# Mutating a minibinder against a Cellulomonas STAS domain-containing protein

The starting design is a 63-residue minibinder that lays two helices and their connecting loop against its target, a STAS domain-containing protein from Cellulomonas.

Target sequence: MDGVAQVWGPEDRVGTVRVLATAEAVEITLTGEVDAELGEELDAAARVVHEYGLPVRMDATDVTFMDSTGVRLIARCYANGPVTVTASPTVRFLLEILAMDDVLAAPQ

Starting design: MISKKAYKSLLDILEHLEDFDEDVFPEERKEKFKKRIKDLVSEDVDPDDVAELREELKERLER

The binder's first helix runs along target F65 to V71 and also meets F93, L94 and I97. Its loop rests on the target helix bearing R72 and R76, and its second helix covers the largely nonpolar stretch from target E96 to M100. All structures and binding effects here are predicted by computer, not measured.

## Design 1: L10D, V24A, F25V, L40I

Q: Binder L10 touches target F93 and I97, V24 meets target A75 and R76, F25 meets target L98, and L40 meets target F93. What do L10D, V24A, F25V and L40I do together?

A: The predicted effect is strongly negative, and no reliable binding arrangement emerges. A charge beside nonpolar residues and smaller loop side chains could both hurt. The starting design stays.

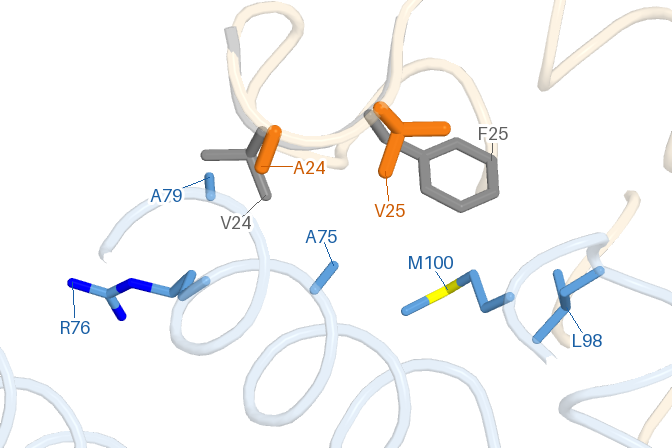
V24A and F25V laid onto the earlier pose, with old side chains gray, new ones orange, and target residues, including A75, R76 and L98, blue. In every panel, a dashed line is a polar contact in that particular model; some don't hold up in repeat predictions, and the text doesn't count them.

## Design 2: S9V, D12N, F20Q, V24L

Q: Binder S9 hydrogen-bonds to the target's M66 backbone, and D12 to target S68. F20 covers target S68, V71 and R72, while V24 meets target A75 and R76. How do S9V, D12N, F20Q and V24L fare?

A: They come out far behind in the prediction and are dropped. The binder cannot be placed with confidence; losing serine's hydroxyl or the aromatic ring may contribute.

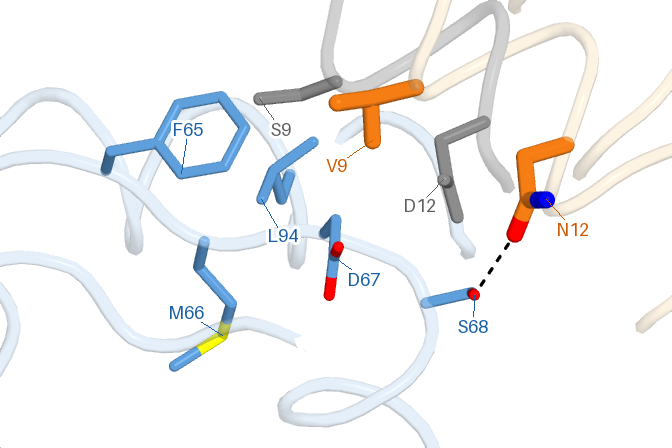
S9V and D12N near target M66, D67 and S68.

## Design 3: L17I, D19G, F20W, F25M

Q: Binder L17 has no lasting target contact, D19 grazes target R72, F20 covers target S68, V71 and R72, and F25 meets target L98. What follows from L17I, D19G, F20W and F25M?

A: The set is predicted to boost binding and becomes the best design so far. W20 keeps the same partners, I17 grazes target L98, M25 brushes target A75 and M100, and G19 makes no stable contact. Binder I13 gains target L94. The broader tryptophan ring may cover its patch better, but no mutation can be credited alone.

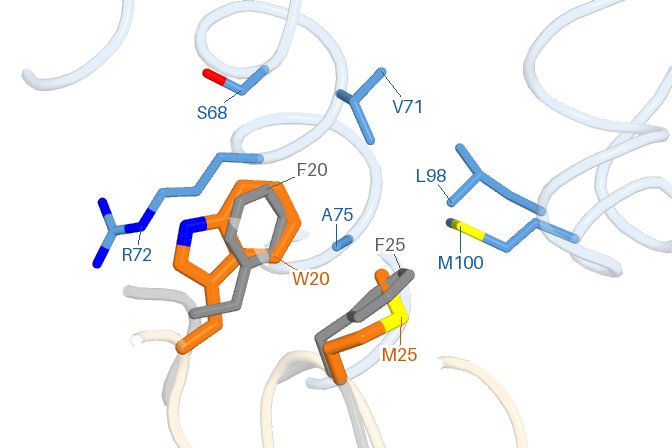
F20W and F25M with target S68, V71, R72, A75 and M100.

## Design 4: R29G

Q: Binder R29 now lies against target L98 and M100 and hydrogen-bonds to the A99 backbone. What happens when R29G removes its side chain?

A: This design comes out behind in the prediction, so R29 stays. Glycine holds none of those contacts, and its flexibility may also loosen the helix.

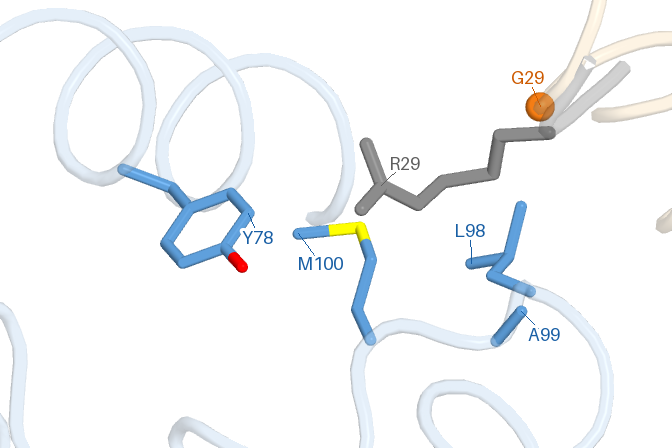
R29G beside target L98, A99 and M100.

## Design 5: A6S, H16Y, R29V, F33Y

Q: Binder A6 touches target F93, H16 hydrogen-bonds to target S68, R29 spans target L98 to M100, and F33 rests on target I97 and L98. What do A6S, H16Y, R29V and F33Y bring?

A: They are predicted to diminish binding sharply and are discarded. Without a dependable pose the cause is uncertain, though new hydroxyls facing nonpolar surface and a shorter residue 29 are candidates.

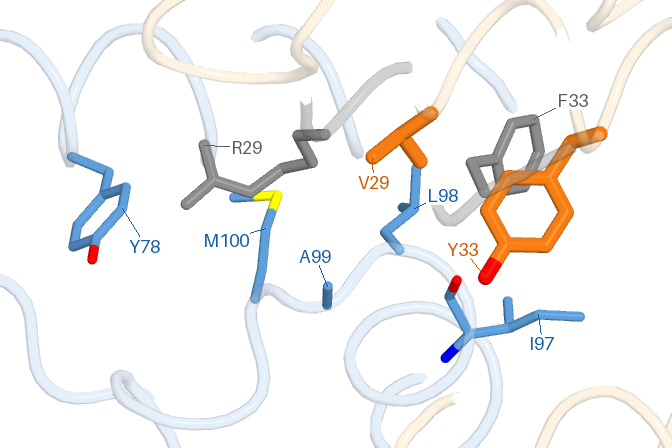
R29V and F33Y laid onto the earlier pose, near target Y78, I97, L98 and M100.

## Design 6: A6G

Q: The methyl group of binder A6 touches target F93. Does removing it with A6G matter?

A: The predicted effect is neutral, and A6 remains. The F93 contact disappears, suggesting that it contributes little.

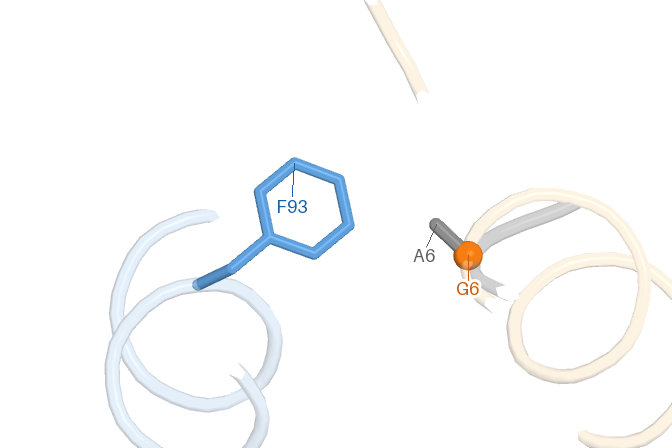
A6G next to target F93.

## Design 7: A6K, R29E, K32R, I37M

Q: Binder A6 meets target F93, R29 spans target L98 to M100, K32 touches target A99, and I37 grazes target I97. How do A6K, R29E, K32R and I37M compare?

A: Their predicted effect is negative, and none is kept. E29 loses hold of the target and R32 only brushes A99, while K6 and M37 retain the old partners. Binder R36 gains a hydrogen bond to the target's I97 backbone, but L10 loses target I97 and I13 loses target L94. The lost packing plausibly outweighs the new bond.

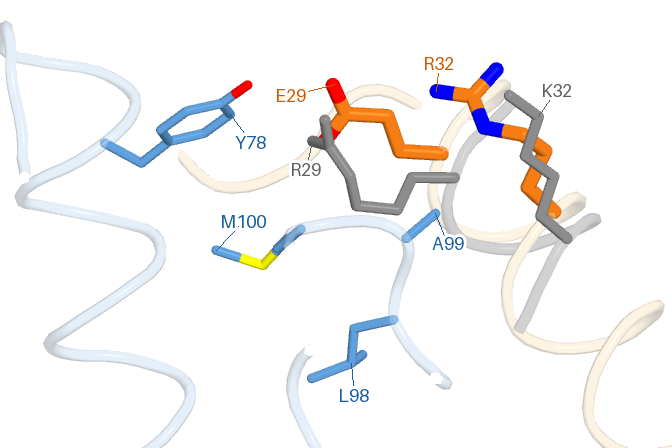
R29E and K32R near target L98, A99 and M100.

## Design 8: R29F

Q: Binder R29 touches target L98 and M100 and bonds to the A99 backbone. What does R29F do?

A: It comes out ahead in the prediction and joins the best design so far. F29 nestles against target Y78, A99 and M100. Elsewhere, binder K8 gains target F65 and V24 loses target A75. An aromatic ring probably suits this mostly nonpolar patch well enough to repay the lost hydrogen bond.

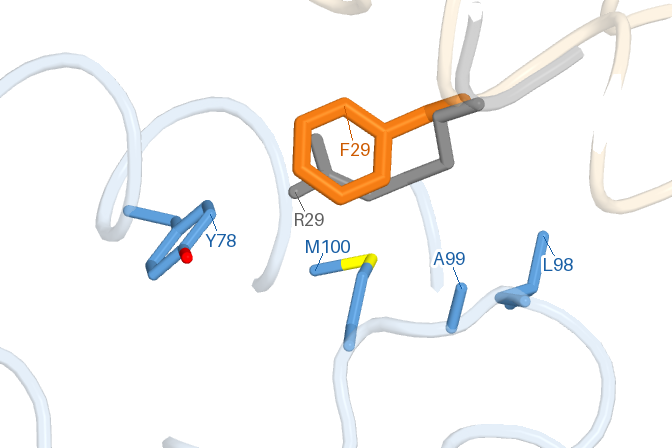
R29F with target Y78, A99 and M100.

## Design 9: F33M

Q: Binder F33 rests on target I97 and L98. How does F33M, which is nonpolar but more flexible, perform?

A: Predicted binding diminishes greatly, so F33 stays. M33 retains only L98. Binder I37 and L40 gain target I97 and F93 respectively, but K8, L10 and I13 lose target F65, I97 and D67. The ring's shape may help seat both helices.

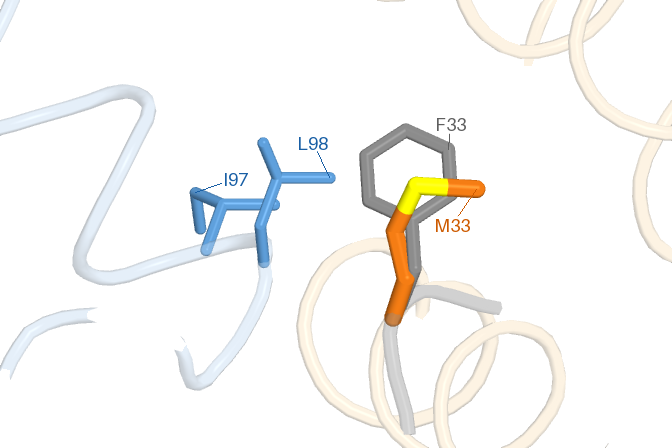
F33M beside target I97 and L98.

## Design 10: R36P

Q: Binder R36 hydrogen-bonds to the target's E96 backbone and lies along I97 and A99. What is the effect of R36P?

A: It is strongly negative in the prediction, and R36 is retained. No trustworthy pose remains. Proline cannot make arginine's hydrogen bond and probably distorts the second helix.

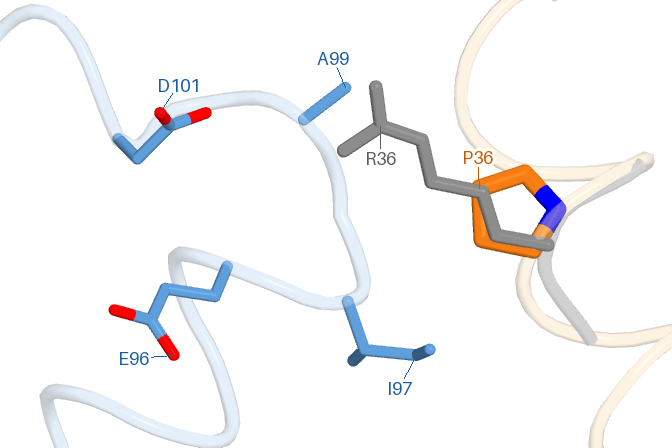
R36P near target E96, I97 and A99.

## Design 11: H16N

Q: Binder H16 touches and hydrogen-bonds to target S68. What changes with H16N?

A: The prediction is about level, so H16 stays. Asparagine makes both interactions, apparently standing in for the polar ring.

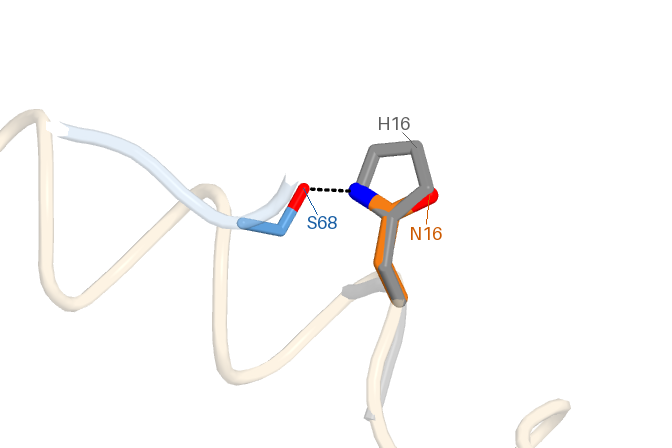
H16N next to target S68.

## Design 12: K5R

Q: Binder K5 forms a salt bridge with target E33 and leans on target F65. How does K5R fare?

A: Predicted binding is essentially unchanged, and K5 remains. Arginine keeps both contacts, so either positive side chain seems to serve.

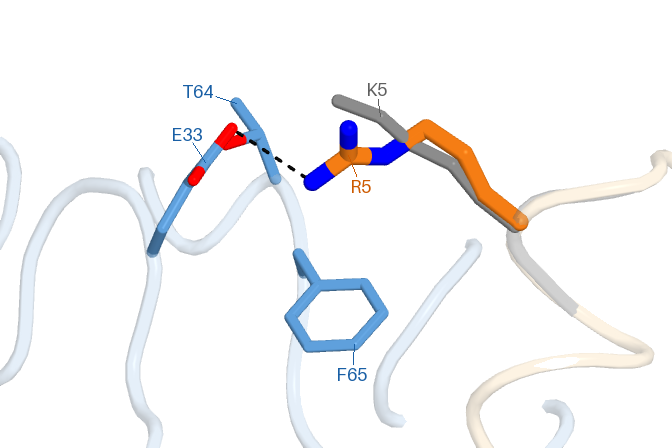
K5R with target E33 and F65.

## Design 13: I37V

Q: Binder I37 only grazes target I97. Does shortening it with I37V make a difference?

A: The two designs roughly tie in the prediction, and I37 is kept. Valine still brushes I97. Binder L10 and I13 lose target I97 and D67, evidently at little cost.

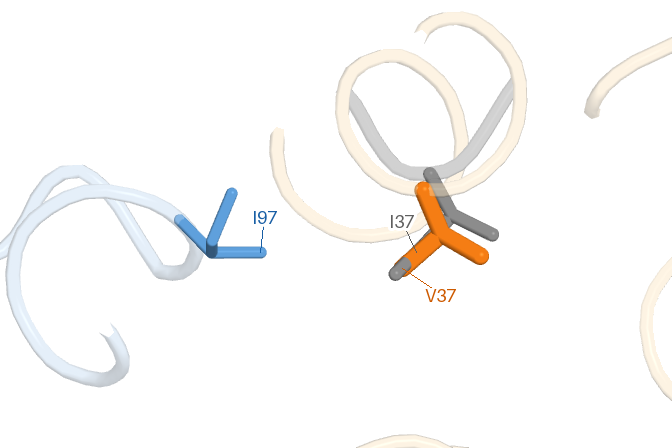
I37V beside target I97.

## Design 14: V24I

Q: In the binder's loop, V24 touches target R76. What comes of the larger side chain in V24I?

A: The predicted effect is neutral, leaving V24 in place. Isoleucine meets the same residue and finds no new partner.

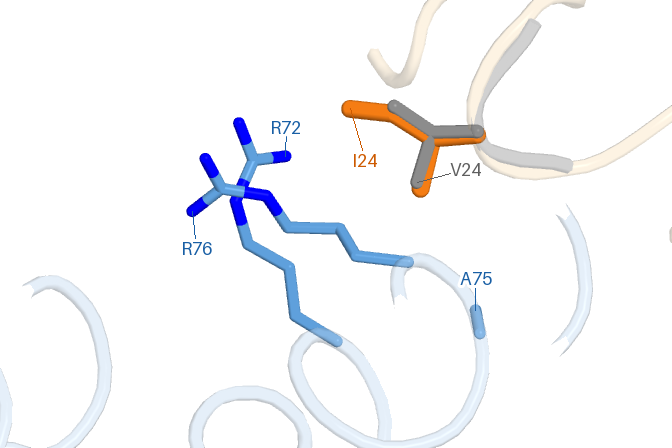
V24I near target R72, A75 and R76.

## Design 15: H16K

Q: Binder H16 hydrogen-bonds to target S68. What if H16K puts a long, charged side chain there?

A: Predicted binding holds steady, and H16 is retained. Lysine touches S68 without the hydrogen bond, which suggests that bond is dispensable.

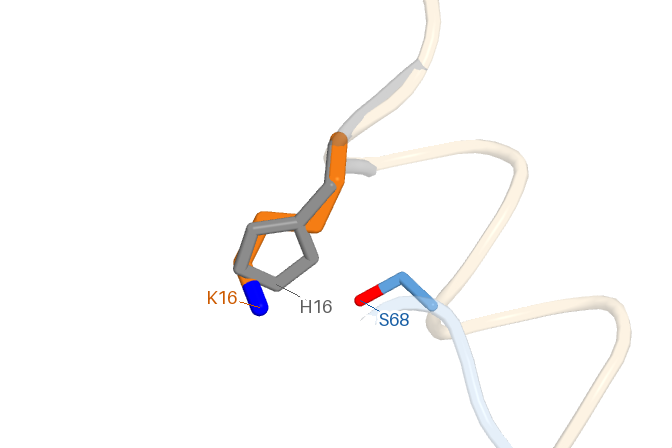
H16K beside target S68.

## Design 16: S9I

Q: Binder S9 hydrogen-bonds to the target's M66 backbone and touches target L94. Where does S9I lead?

A: It falls far behind in the prediction and is dropped. Isoleucine contacts target F65 and L94 but lacks the hydrogen bond. Binder K5 loses its salt bridge to target E33, while K8 and D12 lose packing against target F65 and D67. The branched side chain probably pushes the first helix out of place, as valine may in design 2.

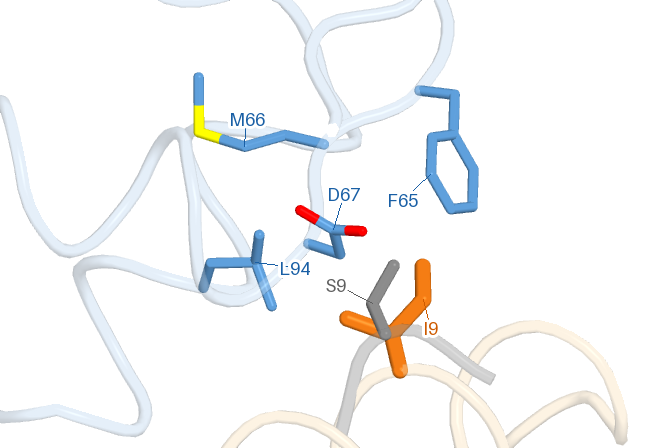
S9I with target F65, M66 and L94.

## The best design overall

Design 8 leads in the prediction and comes out ahead of the start, carrying L17I, D19G, F20W, F25M and R29F.

Final design: MISKKAYKSLLDILEHIEGWDEDVMPEEFKEKFKKRIKDLVSEDVDPDDVAELREELKERLER

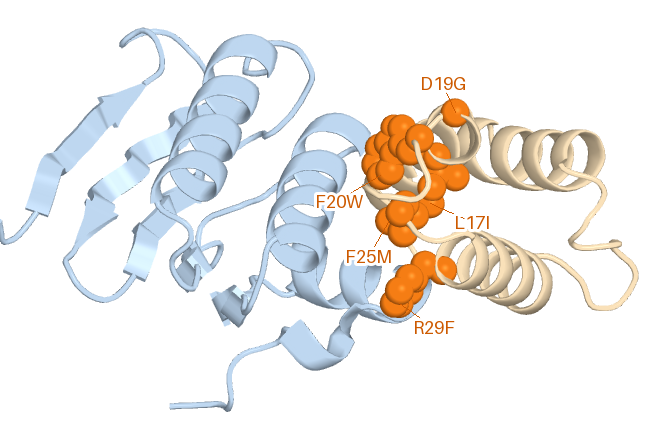
The final complex, with the target pale blue, the binder pale orange, and side chains that differ from the start as orange spheres.

## What this target wants from a binder

The predictions favor phenylalanine at binder positions 29 and 33, against target Y78 and I97 to M100. They also favor a small hydrogen-bonding serine at 9 and arginine at 36, both reaching the target's backbone, although R36 is compared only with proline. Tryptophan at 20 covers target S68, V71 and R72, but its support comes from a group of mutations. Binder L10, D12 and I13 line the interface without being tested alone.

There is more predicted freedom elsewhere in the binder: lysine or arginine at 5, alanine or glycine at 6, histidine, asparagine or lysine at 16, and valine or isoleucine at 24 and 37. The predictions disfavor branched bulk at 9, glycine at 29, methionine at 33 and proline at 36. Less certainly, since these appear only in combinations, they also disfavor acidic residues at 10 and 29, facing the target's nonpolar surface.